User: What surface does this nanobody cover on the CPCC family cysteine-rich protein from Proteus mirabilis?

Target: MESFNFSKLIKNSYLERRIKEITGNDIIILNHKDESIIGVSCIACNYIVFESKEDAYYEICPVCMWQNDGKKDNEYSGSNHCTLNDYKNTDEFRKKLILGNEKYVKNIKAI

Starting nanobody: QVQLQESGGGLVQPGGSLRLSCAASGTIISLNIMGWYRQAPGKERELVASIFSDGVTLYAESVEGRFTISRDNVKNTLYLQMNSLKPEDTAMYYCRDFDTSSWGQGTQVTVSS

Computed backbone of the complex, before any changes:
């Protein structure tokens, strides 16, 4: 049985588009506003993709596929077989940043 | 928090050129990724081109070689130079800041003989 359980971190605008693609129906989802989404961001791409730090531990980011094993900068990550800096410096990573924007909210810092 | 305002659209004959501008204002924390989308009547909004703050660009296959995205980081302005325009380029063009997921209100481009 297929499930349509989506993370509460997914943008309503994305879900509305997917429902229109599948059913042809225009609907408006009112459970939250995209700008009010709160969660924990992936260290690699800064998209908010985890509900808590506990949920993030060793989990693979659904946007950029970095496994969040606590390694950063130039520390070698055995889980990802590279450093974070090398992972981020690829065309494939950049493409994932663009695609992820349709589905998830990026963590930005207010000044 | 970021406001985006597009300009430069208009009516042009096939083969012609237009240059779109998008001015960003308000509380600007970062503009790491910006891009242009377009939406033709009855179609979904689609990504046309994107540019990163370090100058790396990505283009939709349908516009590669004809459109050039650029940015002025001092003026916080995004540009789209559109050359060799075709009737299928007719659409409302929108500027986007990917960091805040902000949209402009759009500028119409119509390519018609």
């Amino acid at each position: 049985m297929e499930s349509f359980n989506f993370s509460k971190l997914i943008k309503n605008s994305y879900l509305e588009r997917r429902i229109k693609e599948i059913t042809g129906n225009d609907i408006i989802i009112l459970n939250h506003k995209d700008e009010s989404i709160i969660g924990v961001s992936c260290i690699a791409c800064n998209y908010i993709v985890f509900e808590s730090k506990e949920d993030a531990y060793y989990e693979i980011c659904p946007v950029c596929m970095w496994q969040n094993d606590g390694k950063k900068d130039n520390e070698y990550s055995g889980s990802n077989h590279c450093t974070l800096n090398d992972y981020k410096n690829t065309d494939e990573f950049r493409k994932k940043l663009i695609l992820g924007n349709e589905k998830y909210v990026k963590n930005i810092k207010a000044i | 928090q970021v406001q985006l305002q597009e300009s430069g659209g208009g009516l042009v004959q096939p083969g012609g050129s237009l240059r779109l501008s998008c001015a960003a204002s308000g509380t600007i924390i970062s503009l790491n990724i910006m891009g242009w989308y377009r939406q033709a009547p009855g179609k979904e909004r689609e990504l046309v081109a994107s540019i990163f703050s370090d100058g790396v660009t990505l283009y939709a296959e349908s516009v590669e070689g004809r459109f050039t995205i650029s940015r002025d980081n001092v003026k916080n302005t995004l540009y789209l130079q559109m050359n060799s325009l075709k009737p299928e380029d007719t659409a409302m063009y929108y500027c986007r800041d990917f960091d805040t997921s902000s949209w402009g209100q759009g500028t119409q481009v119509t390519v018609s003989s």

Reply: It covers a helical patch, where the target's Arg94 lies near the hydrophobic Leu97 and Ile98, and a loop carrying Lys106, Ile108 and Lys109. The binder's CDR2 faces the helix, while CDR1 and CDR3 reach both regions. Numbering is sequential along each chain. All structures here are predicted, and every binding outcome is calculated from them rather than measured. The starting nanobody is the initial reference, and any favored variant takes its place.

User: What does Ile33→Val + Asp99→Ser do to the binder?

Reply: Ile33 in CDR1 rests against target Leu97, and Asp99 in CDR3 forms a salt bridge with target Lys106. The modelled interaction gets weaker, and the variant cannot be placed reliably. Valine has less reach and serine has no charge, so either could be responsible.

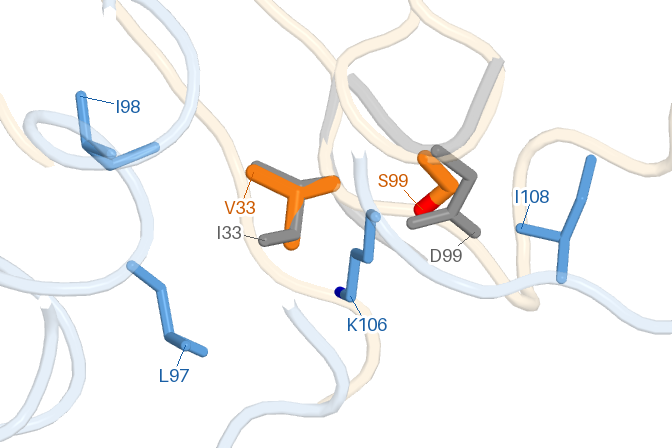
Ile33→Val + Asp99→Ser on the reference pose near target Leu97 and Lys106, with old side chains gray, new ones orange and target residues blue. Only one of the repeated predictions is pictured each time, with dashes for its possible hydrogen bonds; only those that persist from model to model count as bonds in the text.

User: How about Ser50→Arg + Phe98→Glu?

Reply: Ser50 in CDR2 grazes target Ile98, and Phe98 in CDR3 lies against it. The calculation disfavors the pair, leaving the pose uncertain. Charged groups beside an isoleucine probably give up water without finding a partner.

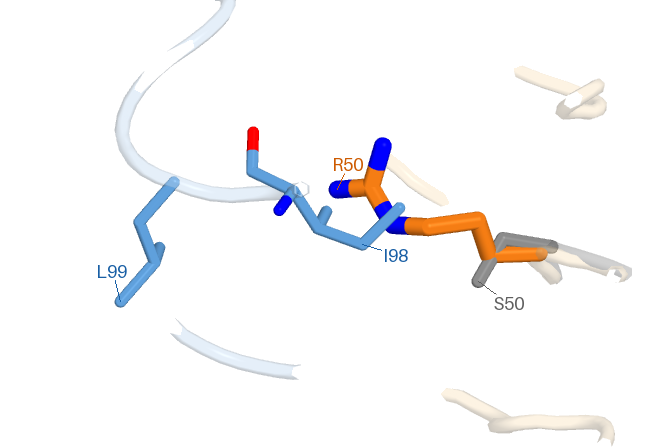
Ser50→Arg on the reference pose, near target Ile98 and Leu99.

User: And Ile33→His + Phe98→Val + Ser101→Thr?

Reply: Ile33 and Phe98 cover target Leu97 and Ile98, while Ser101 in CDR3 has no consistent partner. This round is strongly disfavored, with no dependable pose. A more polar residue at 33 and a smaller one at 98 may leave the hydrophobic patch poorly covered.

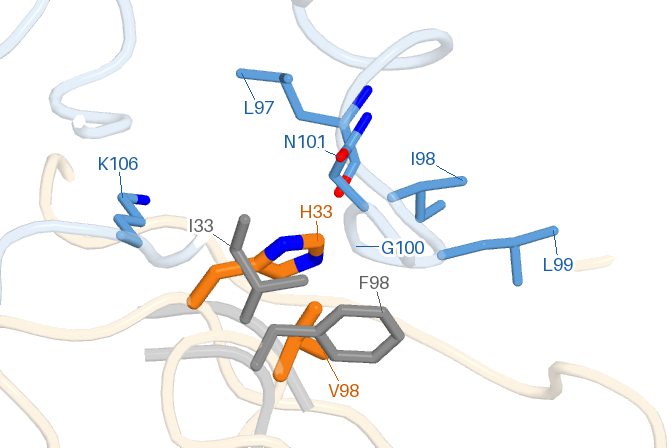
Ile33→His + Phe98→Val near target Leu97 and Ile98.

User: What happens with Phe52→Leu + Phe98→Tyr?

Reply: Both rings touch target Ile98, and Phe52 in CDR2 also meets target Arg94. The modelled interaction becomes much weaker. No trustworthy pose shows whether the lost ring or the added hydroxyl matters more.

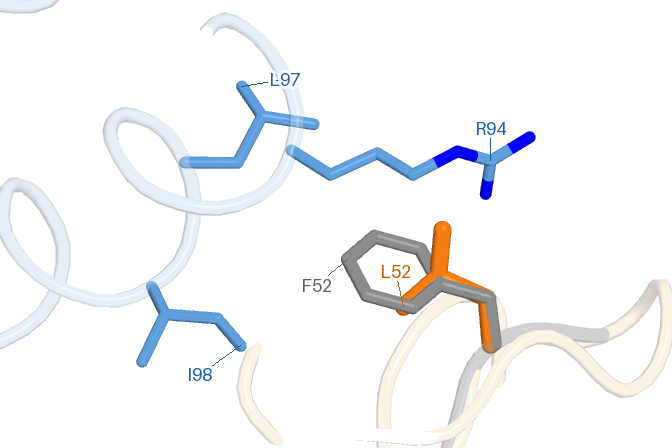
Phe52→Leu on the reference pose, near target Arg94, Leu97 and Ile98.

User: What about Ile33→Met + Asp54→Asn + Ser101→Gly?

Reply: Ile33 contacts target Leu97, Asp54 in CDR2 pairs with target Arg94, and Ser101 is largely free. The calculation strongly disfavors the combination and cannot settle on a placement. Neutral asparagine cannot keep the salt bridge, a plausible cost, though the other substitutions may contribute.

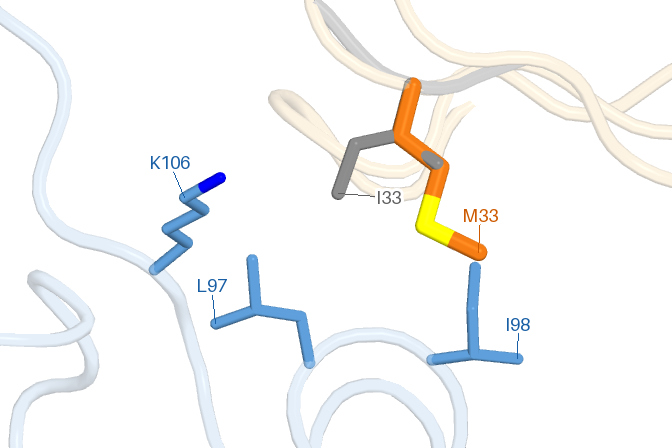
Ile33→Met on the reference pose, near target Leu97 and Ile98.

User: How does Asp54→Glu + Leu58→Thr fare?

Reply: Asp54 holds the salt bridge to target Arg94, and Leu58 in CDR2 leans on target Ile98. The modelled interaction is far weaker, and the pose is unresolved. Glutamate keeps the charge but may position it poorly, while threonine offers less hydrophobic surface.

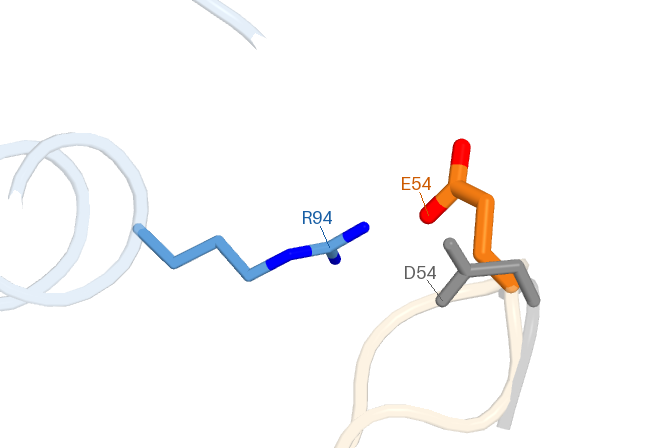
Asp54→Glu on the reference pose, beside target Arg94.

User: What comes of Val56→Tyr + Phe98→Leu?

Reply: Val56 in CDR2 sits against target Arg94, and Phe98 against target Ile98. The calculation favors this pair, which becomes the reference. Tyr56 keeps the Arg94 contact and extends to target Asp91, touching it and forming a hydrogen bond. Leu98 still meets target Ile98. Tyrosine's broad ring and polar tip may suit this charged stretch of helix, although its contribution is not isolated.

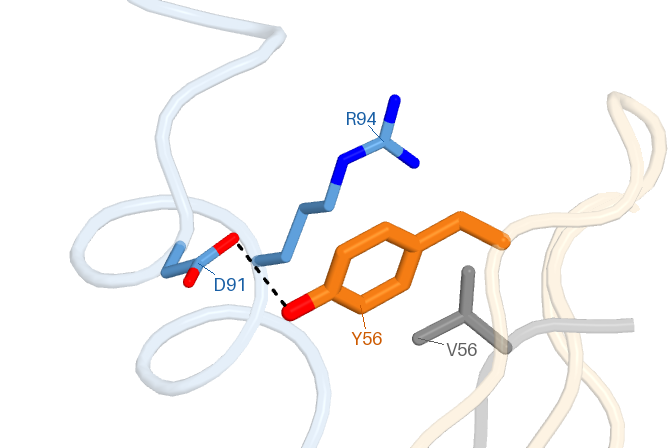
Val56→Tyr beside target Asp91 and Arg94.

User: And Arg96→His + Leu98→Trp + Ser101→Arg, all in CDR3?

Reply: Arg96 only brushes target Ile98, Leu98 rests on it, and Ser101 lacks a steady partner. The modelled interaction gets stronger, so all three carry forward into the reference.

The pose shifts. His96 hydrogen-bonds to target Asn101. Trp98 lies against target Ile98 and Asn101 and hydrogen-bonds to the Ile98 backbone. Arg101 stretches along target Val105 and Ile108 and hydrogen-bonds to the backbone of target Lys106. Both large residues combine nonpolar surface with hydrogen-bond donors, which plausibly suits hydrophobic side chains beside exposed backbone.

Elsewhere, framework Tyr37 gains a hydrogen bond to target Asn101, framework Glu44 meets target Arg17, and binder Phe52 reaches target Leu97. Binder Tyr56 loses its hydrogen bond to target Asp91, and binder Thr100 leaves target Ile108.

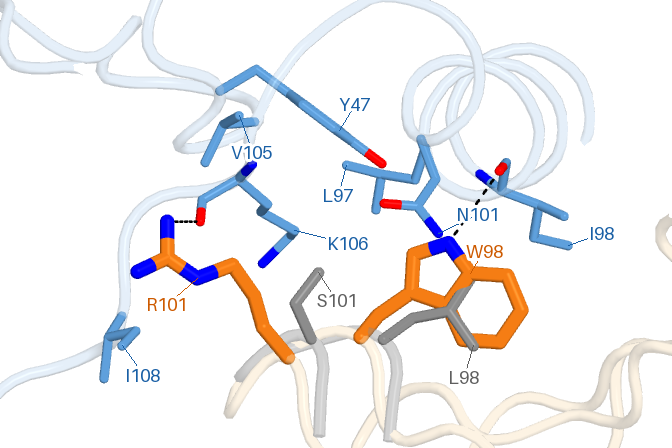
Leu98→Trp + Ser101→Arg near target Ile98, Asn101, Val105, Lys106 and Ile108, with the old binder laid onto the new pose.

User: What does Asp99→Phe + Arg101→Gln do?

Reply: Asp99 pairs with target Lys106 and touches Lys109, while Arg101 holds the target loop at Val105, Lys106 and Ile108. The result is a much weaker modelled interaction. Phe99 makes a backbone hydrogen bond to target Lys106 and meets Ile111. Gln101 hydrogen-bonds to target Asn101 and touches Lys106 and Ile108. These gains apparently fail to offset the missing salt bridge and other losses, including binder Ile33's contact with target Leu97.

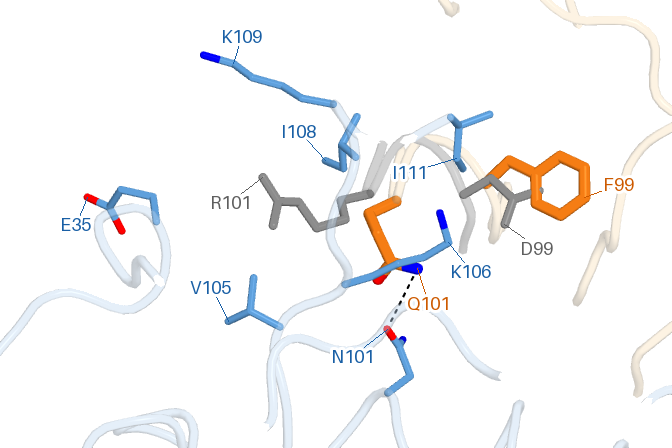
Asp99→Phe + Arg101→Gln near target Asn101, Lys106, Ile108 and Ile111.

User: How about Leu58→Val + His96→Leu?

Reply: In this reference, Leu58 touches target Lys95, Ile98 and Leu99, and His96 hydrogen-bonds to target Asn101. The pair is disfavored by the calculation. Val58 keeps the same partners, but Leu96 finds no lasting one, and binder Tyr37 also loses its bond to target Asn101. Leaving that amide without these polar partners is a likely cost.

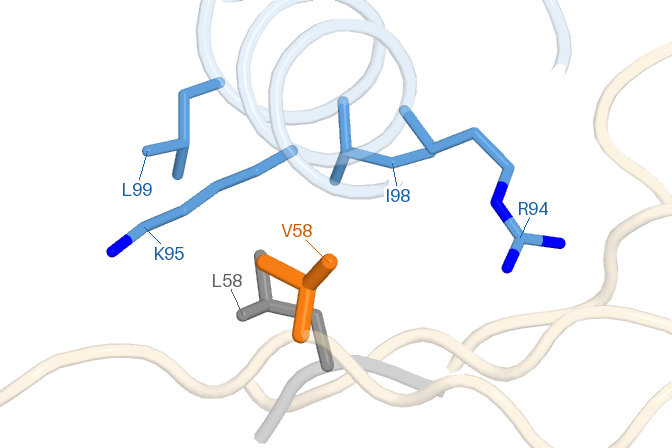
Leu58→Val near target Lys95, Ile98 and Leu99.

User: What happens with Ser30→Asn + Phe52→Leu?

Reply: Ser30 in CDR1 skims target Lys109, and Phe52 touches target Arg94, Leu97 and Ile98. The modelled interaction strengthens, making this the reference. Asn30 remains marginal, Leu52 keeps target Arg94 and Ile98 but loses Leu97, and binder Asp54 now also nestles against target Arg94. These contacts do not clearly explain the gain. Phe52→Leu was part of a disfavored pair earlier, so its accompanying substitution or the surrounding design evidently matters.

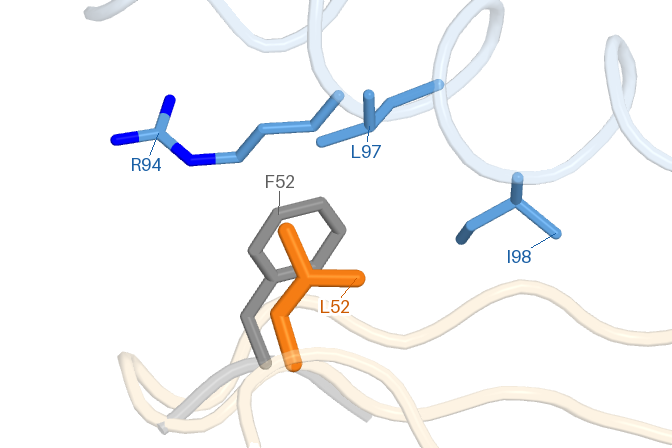
Phe52→Leu near target Arg94, Leu97 and Ile98.

User: And Asp54→Asn + Arg101→Asp?

Reply: Asp54 pairs with target Arg94. Arg101 now hydrogen-bonds to the backbone of target Glu35 as well as Lys106, while lying along Val105 and Ile108. The calculation strongly disfavors this round and yields no reliable pose. Asparagine gives up the salt bridge, and aspartate cannot donate arginine's hydrogen bonds, so both sites probably suffer.

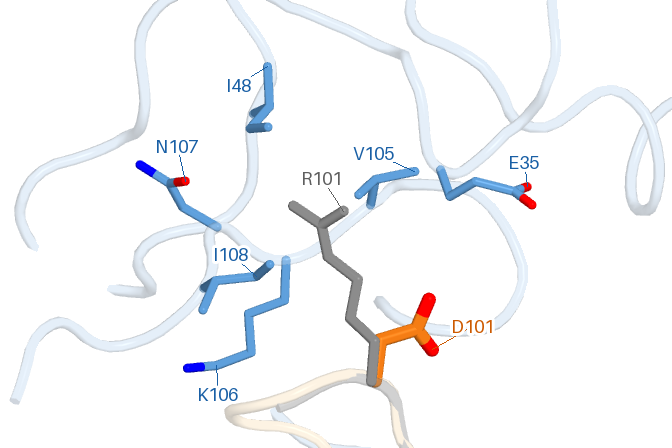
Arg101→Asp on the reference pose, near target Glu35, Val105, Lys106 and Ile108.

User: What about Thr27→Ser + Trp98→Asn?

Reply: Thr27 in CDR1 touches target Ile111, and Trp98 covers target Ile98 and Asn101. The modelled interaction weakens sharply. Ser27 hardly reaches Ile111. Asn98 hydrogen-bonds to target Tyr47 and still touches Asn101, but abandons Ile98, while binder His96 loses its bond to target Asn101. A small amide seems unable to replace the indole's hydrophobic cover.

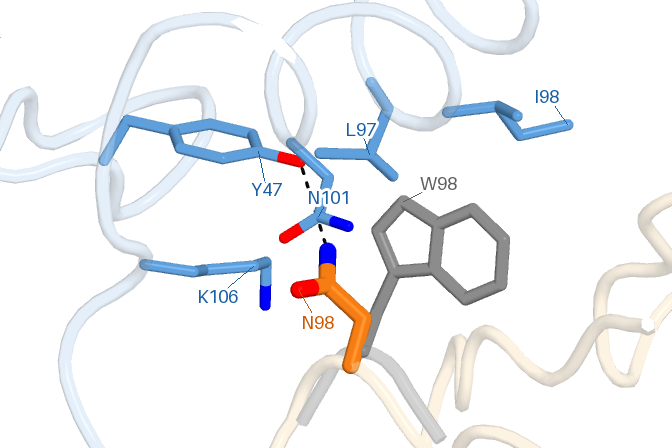
Trp98→Asn near target Tyr47, Ile98 and Asn101.

User: How does Leu58→Ile + Arg101→Phe fare?

Reply: Leu58 lies over target Lys95, Ile98 and Leu99, and Arg101 spans target Val105 and Ile108 while bonding to nearby backbone. This pair is heavily disfavored, with an uncertain placement. Phenylalanine offers nonpolar surface but no side-chain donor, which may cost more than the altered branching at 58.

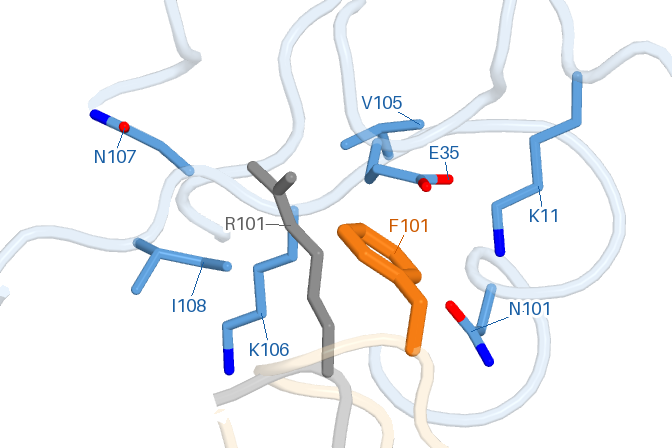
Arg101→Phe near target Glu35, Val105, Lys106 and Ile108.

User: What comes of Tyr56→Ala + Trp98→Leu?

Reply: Tyr56 spreads across target Asp91, Arg94, Lys95 and Ile98, and Trp98 touches target Ile98 and Asn101. The modelled interaction gets much weaker, and no convincing pose emerges. Both substitutions strip away surface facing the helix. Leu98 served in an earlier reference, but there it had Tyr56 alongside it.

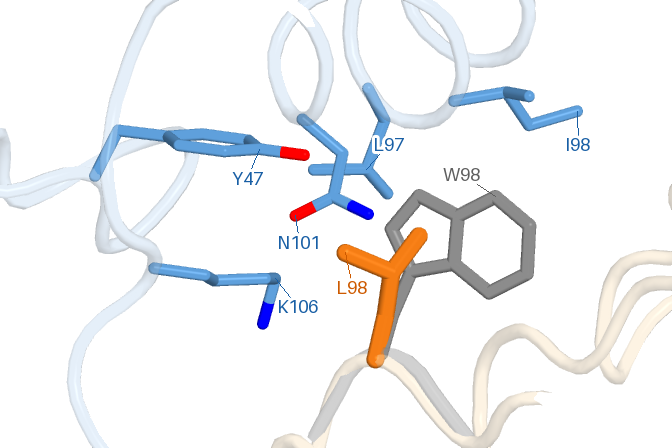
Trp98→Leu on the reference pose, near target Ile98 and Asn101.

User: And Asp99→Trp + Arg101→Trp?

Reply: Asp99 has its salt bridge to target Lys106, and now a backbone-to-backbone hydrogen bond with target Lys109. Arg101 grips the same loop. The calculation strongly disfavors the pair and leaves its position in doubt. The rigid indoles remove the charge pairing and may crowd the loop.

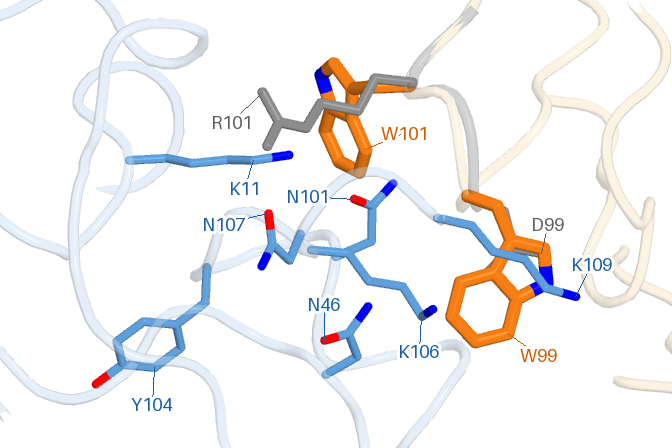
Asp99→Trp + Arg101→Trp on the reference pose, near target Lys106, Asn107 and Lys109.

User: What does Ser50→Asn + Trp98→Phe do?

Reply: Both old residues touch target Ile98, and Trp98 also hydrogen-bonds to its backbone. A far weaker modelled interaction follows, without a credible pose. Phenylalanine, the starting residue, lacks the indole NH that this reference appears to use. Asparagine may also be too bulky at 50.

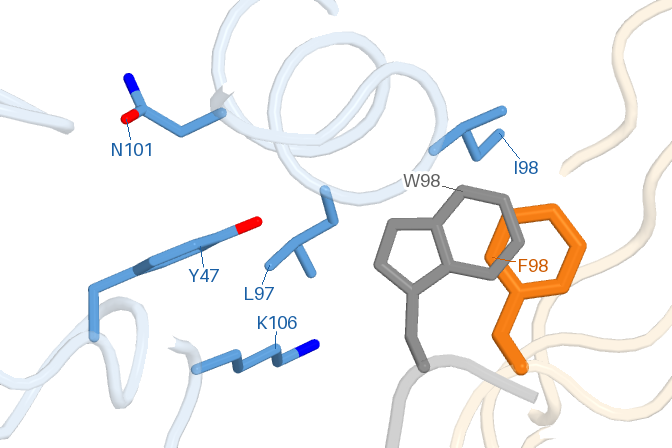
Trp98→Phe near target Tyr47, Ile98 and Asn101.

User: How about Ser50→Thr + Asp99→Tyr?

Reply: Ser50 sits against target Ile98, and Asp99 engages target Lys106 and Lys109. This variant is strongly disfavored by the calculation and cannot be positioned with confidence. As with the other replacements of Asp99, the negative charge disappears, a likely cost, though threonine's extra methyl could also interfere.

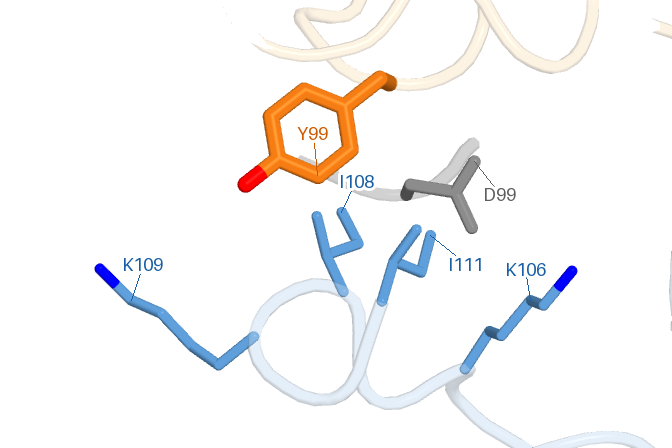
Asp99→Tyr near target Lys106, Lys109 and Ile111.

User: What happens with Thr27→Trp + Asp54→Glu + Trp98→Tyr?

Reply: Thr27 touches target Ile111, Asp54 pairs with target Arg94, and Trp98 covers and hydrogen-bonds to target Ile98. The modelled interaction weakens greatly, and the pose is unsettled. Glutamate and tyrosine keep similar chemistry but move their polar groups, perhaps out of register, while tryptophan adds considerable bulk at 27.

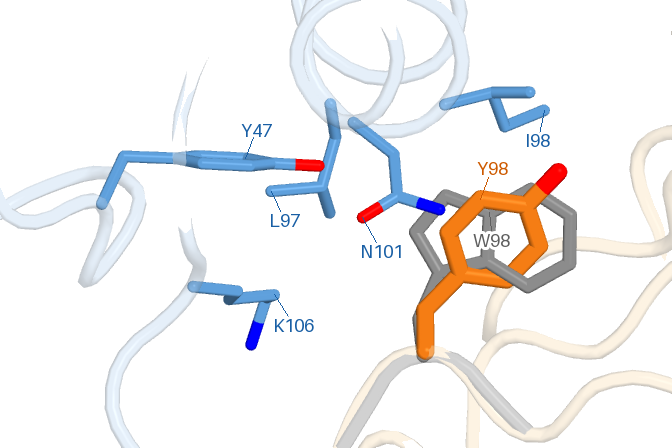
Trp98→Tyr on the reference pose, near target Tyr47, Ile98 and Asn101.

User: Which design comes out best, and what does this target want from a binder?

Reply: The best carries Ser30→Asn + Phe52→Leu + Val56→Tyr + Arg96→His + Phe98→Trp + Ser101→Arg. Its modelled interaction is much stronger than the starting nanobody's, although the predicted interface is only moderately certain.

Final nanobody: QVQLQESGGGLVQPGGSLRLSCAASGTIINLNIMGWYRQAPGKERELVASILSDGYTLYAESVEGRFTISRDNVKNTLYLQMNSLKPEDTAMYYCHDWDTRSWGQGTQVTVSS

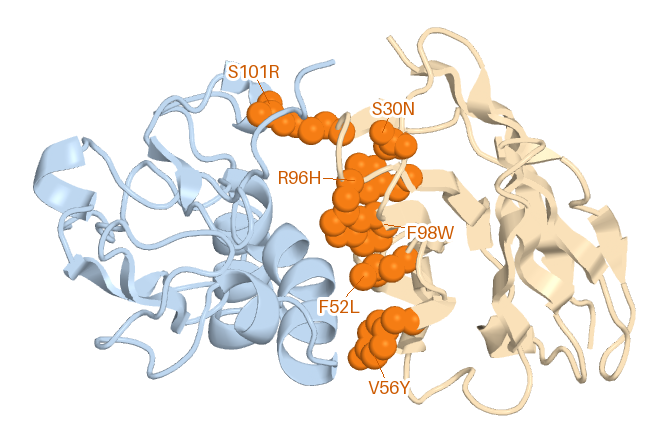
The whole final complex, with the target pale blue, the binder pale orange and side chains that differ from the start as orange spheres.

Because substitutions always come in groups, the preferences at individual positions are inferences. The predictions favor hydrophobic cover for the target helix around Leu97 and Ile98, supplied by the binder's Ile33, Leu52, Tyr56, Leu58 and Trp98, with a small serine at 50. They favor aspartate at binder positions 54 and 99, opposite target Arg94 and Lys106. They also favor hydrogen-bonding side chains: His96 and Tyr37 toward target Asn101, Trp98 toward the backbone of target Ile98, and the long Arg101 across target Val105 and Ile108 to the backbone beyond.

The predictions argue against neutralizing either aspartate, lengthening Asp54, enlarging Ser50, shrinking Tyr56 or putting new charges against target Ile98. Once His96, Trp98 and Arg101 are in place, they also argue against replacing them, even with residues that keep the nonpolar bulk or offer a different hydrogen bond.